# Substitutions in a nanobody against a four helix bundle protein

The target is a four helix bundle protein from the Patescibacteria group.

Target sequence: MTPEKWQSYPREKQILNIASEFSRTKFWLLKGEERQALNCLDRIFELLDLTINDPNWRKKGLREMLRLREVLSQFYIENKKDLNQFLKIFKILLLFNKFTSSVEI

Starting nanobody, numbered sequentially rather than by an antibody scheme: QVQLQESGGGLVQAGGSLRLSCAASGYTSSIIQTGWYRQAPGKEREFVAAIGRKGKTNYADSVKGRFTISRDNAKNTVYLQMNSLKPEDTAVYYCAALSLPDGEFTLYWGQGTQVTVSS

Here is the predicted structure of the unmutated complex.
């Protein structure tokens, strides 16, 4: 994924792509497959960094996106991966758009 | 695959009402959220309303109190009841469904139905 291609996406499409990796992370956490969950998290950080560097976020939402990245980083380094904590972070991502804000996970 | 078909659009006088329907077919058990967007000529597509599996709803501020979204699970159909219509509600209304097959979010769109509100 190039920055130019990512920046061509509306913010909603960016959120849905990131949400797909969160959903795959949830799947692997439920299976007890930590290595696969960490691989999905690595992909999420790649997409979050592309989002943070997208000028469309500078005027509104960048601070909240940086906070999301920070919270997810803390989850990443913890020895015990608590599913309920992960789902709270996932809900924060979904709150970025009105359409996704009422999605139940 | 999910297919969406809107119906119920038309021409109505200001203050009137319309009910839009969005019938879903295909792999409908994968749908976790259904909603409506609208697009007026020369404007960006905007969110109108959404409803989830458990019936949780969300509305754009511009339609709150005038529009009601509902679902009939037996018919795999979502409805948008539009009351107190205004000329600024004139747009093509699109049904959107969010699907989660196998851990991947996919957004499906209908073809759209025209709503025209005359003064």
């Amino acid at each position: 994924m190039t920055p130019e291609k990512w920046q061509s996406y509306p913010r909603e499409k960016q959120i849905l792509n990131i949400a797909s990796e969160f959903s795959r992370t949830k799947f692997w956490l439920l299976k007890g497959e930590e290595r696969q969950a960490l691989n999905c998290l690595d992909r999420i950080f790649e997409l979050l960094d592309l989002t943070i560097n997208d000028p469309n976020w500078r005027k509104k939402g960048l601070r909240e996106m940086l906070r999301l990245r920070e919270v997810l980083s803390q989850f990443y380094i913890e020895n015990k991966k608590d599913l309920n904590q992960f789902l709270k972070i996932f809900k924060i991502l979904l709150l970025f758009n009105k359409f996704t804000s009422s999605v139940e996970i | 695959q999910v297919q969406l078909q809107e119906s119920g659009g038309g021409l109505v006088q200001a203050g009137g009402s319309l009910r839009l329907s969005c019938a879903a077919s295909g792999y409908t058990s994968s749908i976790i959220q259904t909603g409506w967007y609208r697009q007026a000529p020369g404007k960006e597509r905007e969110f109108v309303a959404a409803i989830g599996r458990k019936g949780k709803t969300n509305y754009a501020d511009s339609v709150k109190g005038r529009f009601t979204i509902s679902r009939d699970n037996a018919k795999n159909t979502v409805y948008l009841q539009m009351n107190s219509l205004k000329p600024e509600d004139t747009a093509v209304y699109y049904c959107a469904a969010l699907s989660l097959p196998d851990g991947e979010f996919t957004l499906y769109w209908g073809q759209g139905t025209q709503v025209t509100v005359s003064s």

Nothing here is measured in a lab: every structure and every effect is a computed prediction.

## p.Lys56Arg, p.Leu100Tyr and p.Phe105Leu

What do p.Lys56Arg, p.Leu100Tyr and p.Phe105Leu do to the starting design, our template? The binder's Lys56 rests on target Ser102 near the like-charged Lys91, and its Leu100 grazes Ser23. Phe105, in CDR3, lies against target Ala19, Ser20 and Phe90, with a backbone hydrogen bond to Ser20.

The combination is predicted to be harmful, so the template stays. Arg56 forms a salt bridge with target Glu104 and Tyr100 meets Ser23, but Leu105 packs only against Ala19, and the binder's Tyr37 loses its hydrogen bond to target Glu12. These losses may outweigh the gains.

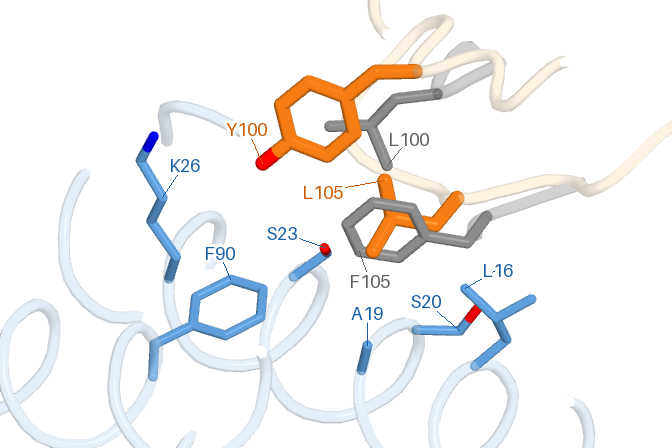
p.Phe105Leu and p.Leu100Tyr, old side chains gray and new ones orange, with target Leu16, Ala19, Ser20, Ser23, Lys26 and Phe90 in blue. In every panel, a dashed line is a polar contact in that particular model; the text counts only contacts that most of the models share.

## p.Gly35Asn and p.Phe105His

Gly35 in CDR1 only brushes target Phe99, while Phe105 covers the patch around target Ala19. How do p.Gly35Asn and p.Phe105His fare?

They are predicted to be strongly deleterious and are dropped. The variant has no reliable modelled placement, so its contacts are unknown. Polar groups may be unwelcome beside these largely nonpolar surfaces.

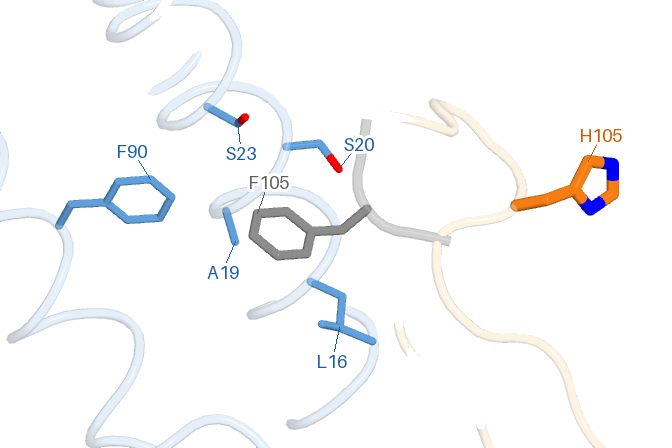
p.Phe105His, laid onto the template's pose, with target Leu16, Ala19, Ser20, Ser23 and Phe90.

## p.Leu98His and p.Gly103Phe

What about p.Leu98His with p.Gly103Phe, both in CDR3? Leu98 sits against target Leu16 and Phe99, and Gly103 skims Ser20, Ser23 and Arg24.

This pair is predicted to be very harmful, leaving the template unchanged. No trustworthy complex emerges. Histidine may suit the greasy site poorly, or the phenylalanine may not fit, but the effects cannot be separated.

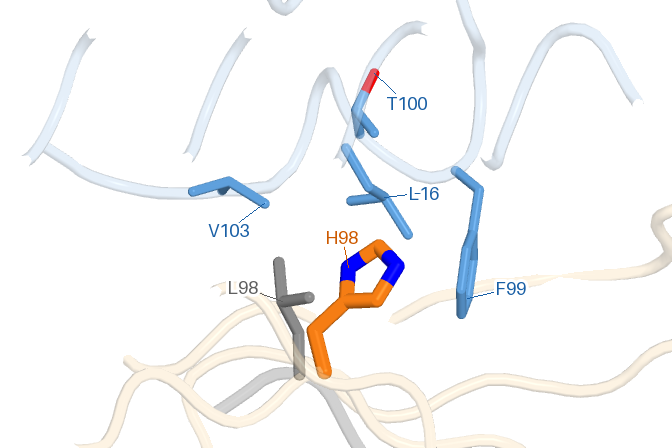
p.Leu98His with target Leu16, Phe99, Thr100 and Val103.

## p.Leu107Pro

Leu107, late in CDR3, also leans on target Leu16 and Phe99. What happens with p.Leu107Pro?

The substitution is predicted to be harmless, though it is not adopted. Pro107 keeps the Leu16 contact and gives up Phe99, suggesting that this position's share of the packing around Phe99 is dispensable.

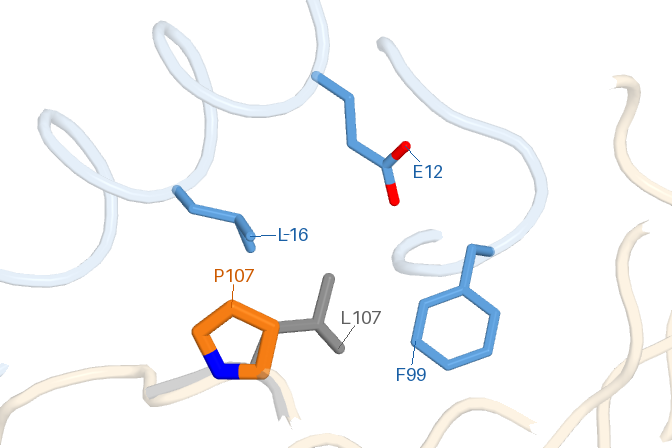
p.Leu107Pro with target Glu12, Leu16 and Phe99.

## p.Ala96Ser, p.Leu100Ile and p.Phe105Ile

How does CDR3 take p.Ala96Ser, p.Leu100Ile and p.Phe105Ile? Ala96 touches target Phe99, Leu100 just reaches Ser23, and Phe105 spans Ala19, Ser20 and Phe90.

The step is predicted to be severely deleterious and is discarded. The modelled arrangement is too uncertain to read. A hydroxyl beside target Phe99 and the loss of the flat ring at binder position 105 are both plausible causes.

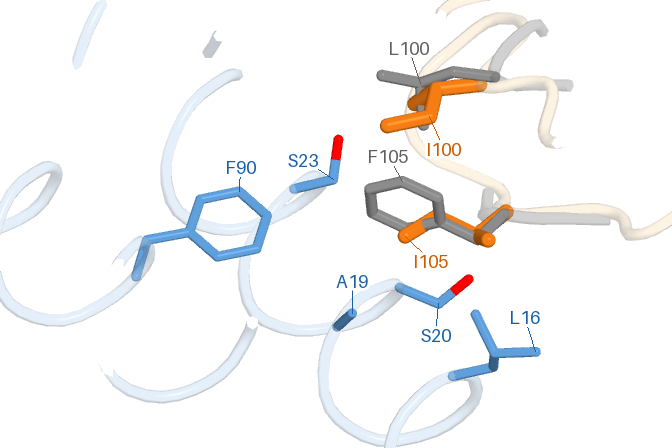
p.Phe105Ile and p.Leu100Ile with target Leu16, Ala19, Ser20, Ser23 and Phe90.

## p.Gly35Met and p.Ala96Ile

The binder's Gly35 lies at the edge of target Phe99, and its Ala96 sits against that ring. What follows from enlarging both, with p.Gly35Met and p.Ala96Ile?

The change is predicted to be harmful and is not kept. Both new side chains contact Phe99, and some packing appears elsewhere, but the binder's Gln33 loses its packing against target Phe99 and Val103 and its hydrogen bond to Ser102. The added bulk probably shifts how the target sits.

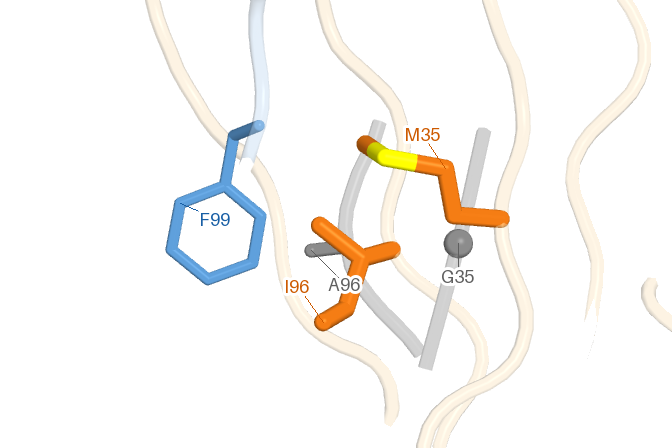
p.Ala96Ile and p.Gly35Met with target Phe99.

## p.Tyr59Met and p.Leu98Ile

Do p.Tyr59Met and p.Leu98Ile matter? Tyr59 in CDR2 grazes target Lys98, while the binder's Leu98 bridges target Leu16 and Phe99.

Together they are predicted to be neutral, and the template stands. Met59 has no lasting contact, and Ile98 keeps both of leucine's partners. A similarly sized hydrophobic side chain seems able to do the same job.

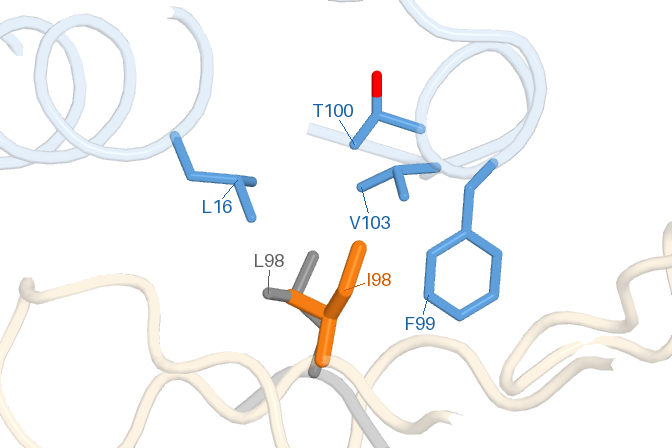
p.Leu98Ile with target Leu16, Phe99, Thr100 and Val103.

## p.Thr34Glu and p.Asn58Gln

Thr34 in CDR1 hardly meets target Phe99, whereas Asn58 in CDR2 hydrogen bonds to target Ser101 and the backbone of Lys98. What is the effect of p.Thr34Glu with p.Asn58Gln?

The pair is predicted to be harmless but is not carried forward. Glu34 remains peripheral, and Gln58 loses the hydrogen bonds. Either those bonds matter little or their loss is offset, perhaps because the binder's Lys56 no longer sits close to target Lys91.

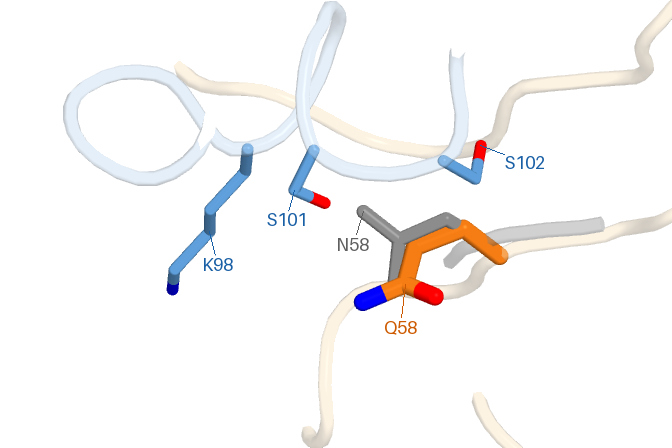
p.Asn58Gln with target Lys98, Ser101 and Ser102.

## p.Ile32Val and p.Phe105Tyr

What comes of p.Ile32Val and p.Phe105Tyr? Ile32 in CDR1 brushes target Val103, and Phe105 rests on Ala19, Ser20 and Phe90.

This step is predicted to be beneficial, and both substitutions enter the template. Val32 makes no persistent contact. Tyr105 lies against target Leu16, Ala19 and Ser20 and retains the backbone hydrogen bond to Ser20. Its ring may sit better along this helix, although an indirect effect of Val32 is also possible.

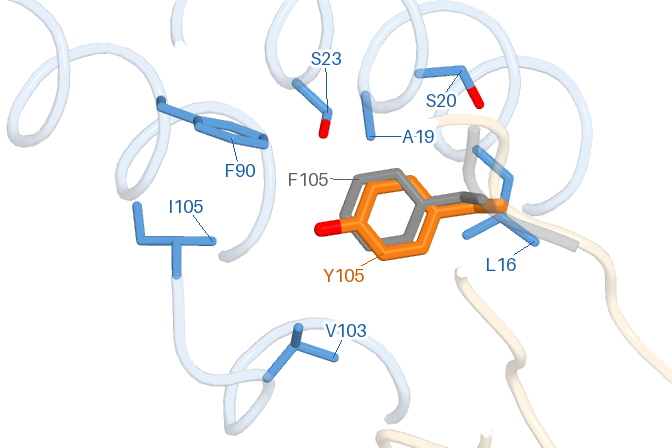
p.Phe105Tyr with target Leu16, Ala19, Ser20, Ser23, Phe90, Val103 and Ile105.

## p.Gln33Lys and p.Tyr105Phe

Gln33 in CDR1 packs against target Phe99 and Val103, and hydrogen bonds to Ser102 and the Phe99 backbone. Tyr105 covers target Leu16, Ala19 and Ser20. What if p.Gln33Lys accompanies the reversal p.Tyr105Phe?

The result is predicted to be very harmful, so the template holds. Lys33 still meets Phe99 and Ser102 but loses the backbone bond and Val103. Phe105 remains well packed, and new polar contacts elsewhere do not rescue the design. Since phenylalanine served in the starting design, suspicion falls on the lysine, though it is not tested alone.

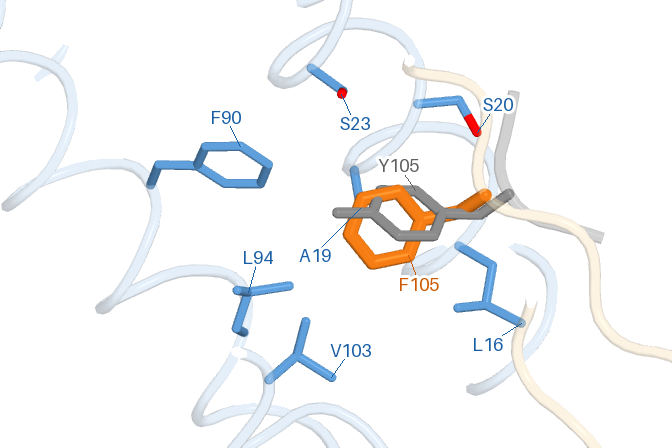
p.Tyr105Phe with target Leu16, Ala19, Ser20, Ser23, Phe90, Leu94 and Val103.

## p.Gly35Ile, p.Ala96Tyr and p.Leu100Ile

How do p.Gly35Ile, p.Ala96Tyr and p.Leu100Ile compare with the template? The binder's small Gly35 and Ala96 border target Phe99, and its Leu100 skims Ser23.

They are predicted to be strongly deleterious and are set aside. Ile35 and Tyr96 press on Phe99, while Ile100 stays marginal. The binder's Gln33 leaves the Phe99 ring and rearranges its hydrogen bonds, and its Tyr37 loses the bond to target Glu12. Filling the space around Phe99 again appears to disturb the neighbours.

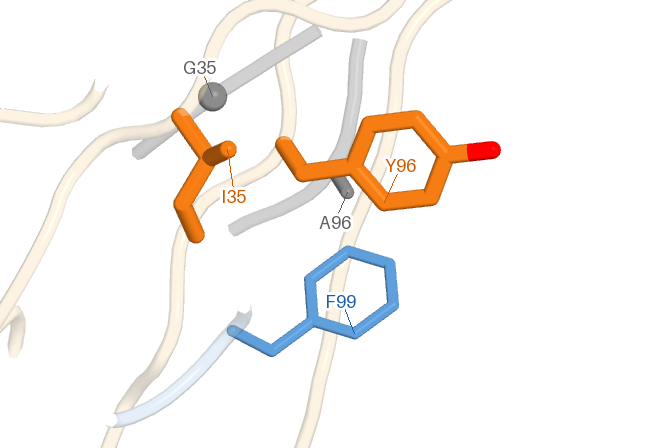
p.Ala96Tyr and p.Gly35Ile with target Phe99.

## p.Thr34Asn, p.Arg53Asn and p.Tyr105Met

In the binder, Thr34 grazes target Phe99, Arg53 of CDR2 has no regular partner, and Tyr105 lies along target Leu16, Ala19 and Ser20. Where do p.Thr34Asn, p.Arg53Asn and p.Tyr105Met lead?

The trio is predicted to be highly harmful and is rejected. Neither asparagine alters its position's contacts, while Met105 keeps Ala19 and Ser20 but misses Leu16. Losing the aromatic ring may matter, though this modest contact change does not fully explain so large a drop.

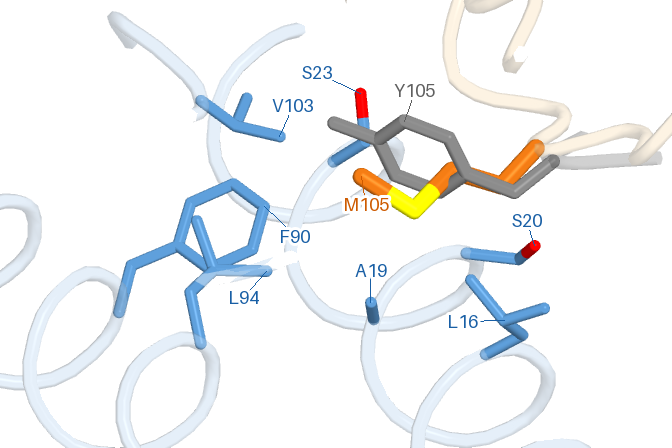
p.Tyr105Met with target Leu16, Ala19, Ser20, Ser23, Phe90, Leu94 and Val103.

## p.Gly103His

What does p.Gly103His do on its own? Lacking a side chain, the binder's Gly103 only skirts target Ser20, Ser23 and Arg24.

It is predicted to be helpful and joins the template. His103 hydrogen bonds to Ser23 and nestles against Ser23, Arg24 and Phe27. Here the credit belongs to one substitution, probably because a ring that can both pack and hydrogen bond suits this partly polar, partly aromatic stretch of helix.

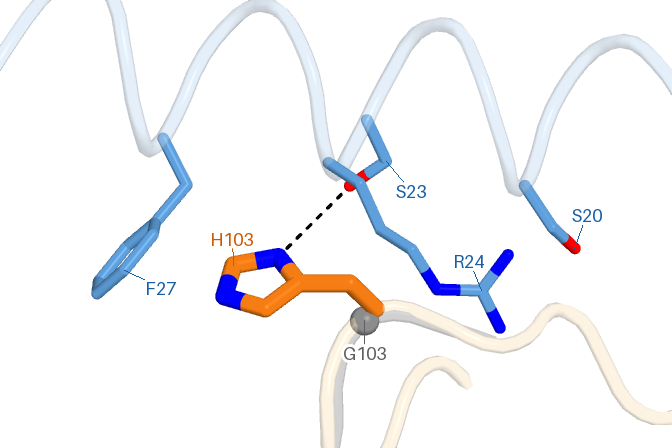
p.Gly103His with target Ser20, Ser23, Arg24 and Phe27.

## p.Glu104Val

The binder's Glu104, in CDR3, forms a salt bridge with target Arg24. What happens when p.Glu104Val removes the charge?

The substitution is predicted to be neutral, and the template keeps glutamate. Val104 only brushes Ser20 and Arg24. The salt bridge seems to add little, as is common when water competes for the charged groups.

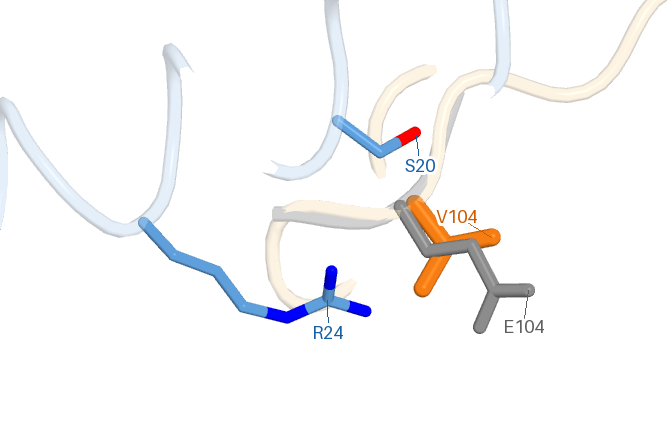
p.Glu104Val with target Ser20 and Arg24.

## p.Gln33Ile, p.Lys56Gln and p.Tyr59Gln

And p.Gln33Ile with p.Lys56Gln and p.Tyr59Gln? Gln33 hydrogen bonds to target Ser102 and the Phe99 backbone, Lys56 rests on Ser102 near Lys91, and Tyr59 just reaches Lys98.

This set is predicted to be deleterious and is left behind. Ile33 packs against target Phe99, Ser102 and Val103, but its side chain cannot hydrogen bond. Gln56 gains a bond to the Ser102 backbone, and the binder's Lys54 gains a salt bridge with target Glu104. These additions may fail to replace the polar contacts of Gln33.

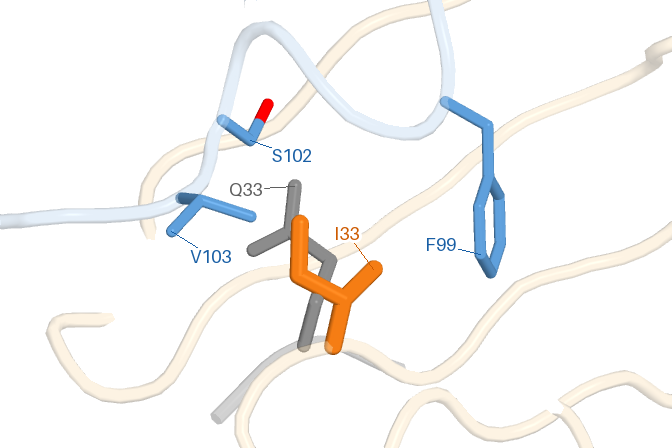
p.Gln33Ile with target Phe99, Ser102 and Val103.

## p.Lys54Glu and p.Tyr59Phe

In CDR2, Lys54 leans on target Glu104 and Tyr59 grazes target Lys98. How does the design respond to p.Lys54Glu and p.Tyr59Phe?

The pair is predicted to be harmless, without displacing the template. Glu54 still touches target Glu104 despite their like charges, and Phe59 stays peripheral. Charge seems to count for little here, perhaps because solvent screens it.

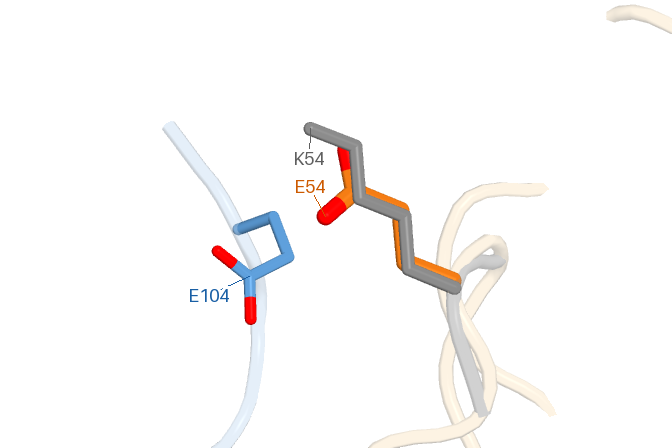
p.Lys54Glu with target Glu104.

## p.Thr34Ser, p.Pro101Leu and p.Glu104Ile

What do p.Thr34Ser, p.Pro101Leu and p.Glu104Ile bring? The binder's Thr34 brushes target Phe99, its Pro101 in CDR3 has no stable contact, and its Glu104 pairs with target Arg24.

The combination is predicted to be beneficial and becomes the template. Ser34 still only grazes Phe99, Leu101 finds no steady partner, and Ile104 trades the salt bridge for a light touch on Ser20 and Arg24. The contacts do not explain the gain. A change in loop shape is possible, but no single substitution can be credited.

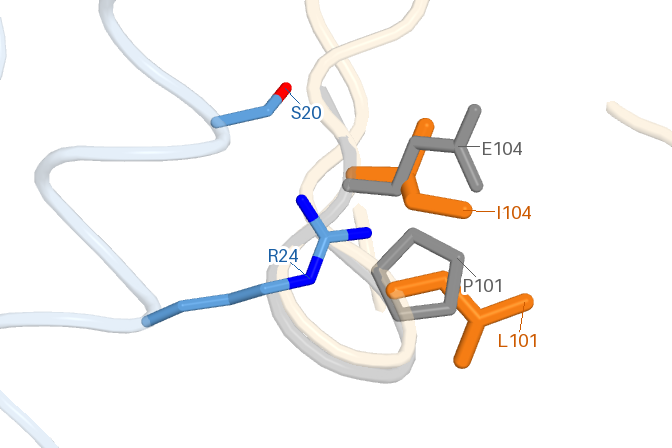
p.Glu104Ile and p.Pro101Leu with target Ser20 and Arg24.

## The resulting design

The best design carries p.Ile32Val, p.Thr34Ser, p.Pro101Leu, p.Gly103His, p.Glu104Ile and p.Phe105Tyr. Together they are predicted to be strongly beneficial relative to the start, and the interface is modelled with confidence.

Final sequence: QVQLQESGGGLVQAGGSLRLSCAASGYTSSIVQSGWYRQAPGKEREFVAAIGRKGKTNYADSVKGRFTISRDNAKNTVYLQMNSLKPEDTAVYYCAALSLLDHIYTLYWGQGTQVTVSS

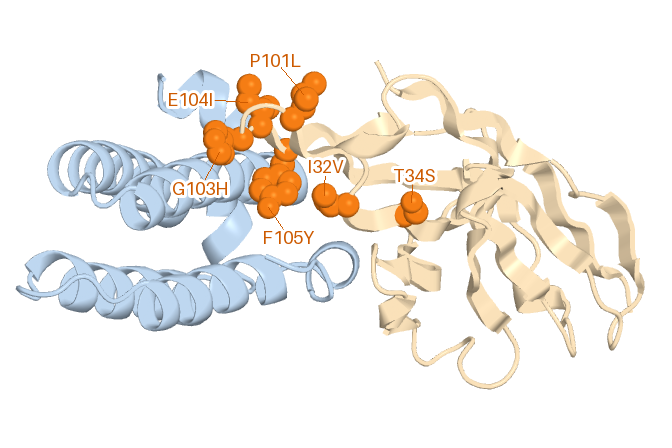
The final complex, target pale blue and binder pale orange, with side chains that differ from the start as orange spheres.

## What this target wants from a binder

The predictions favor a roomy, mostly hydrophobic cradle for target Phe99, built from the binder's Gln33, Tyr37, Phe47, Ala50, Ala96, Leu98 and Leu107. Binder positions 35 and 96 appear best left small, and position 98 aliphatic. At the rim, the favored designs keep Gln33 hydrogen bonded to target Ser102 and the Phe99 backbone, and Tyr37 to target Glu12.

Along the target helix from Leu16 to Phe27, they favor a large aromatic ring at binder position 105, tyrosine in the best design, and a histidine at 103 that both packs and hydrogen bonds. That histidine is the only gain traced to a single substitution. Charges at binder positions 54 and 104 look optional, and positions 58, 59 and 107 tolerate some change.

The predictions argue against crowding target Phe99, putting polar side chains at binder positions 35, 96 or 98, replacing Gln33, and using an aliphatic residue or histidine at 105. Each of these warnings rests on combined substitutions, so it describes a pattern rather than an isolated effect.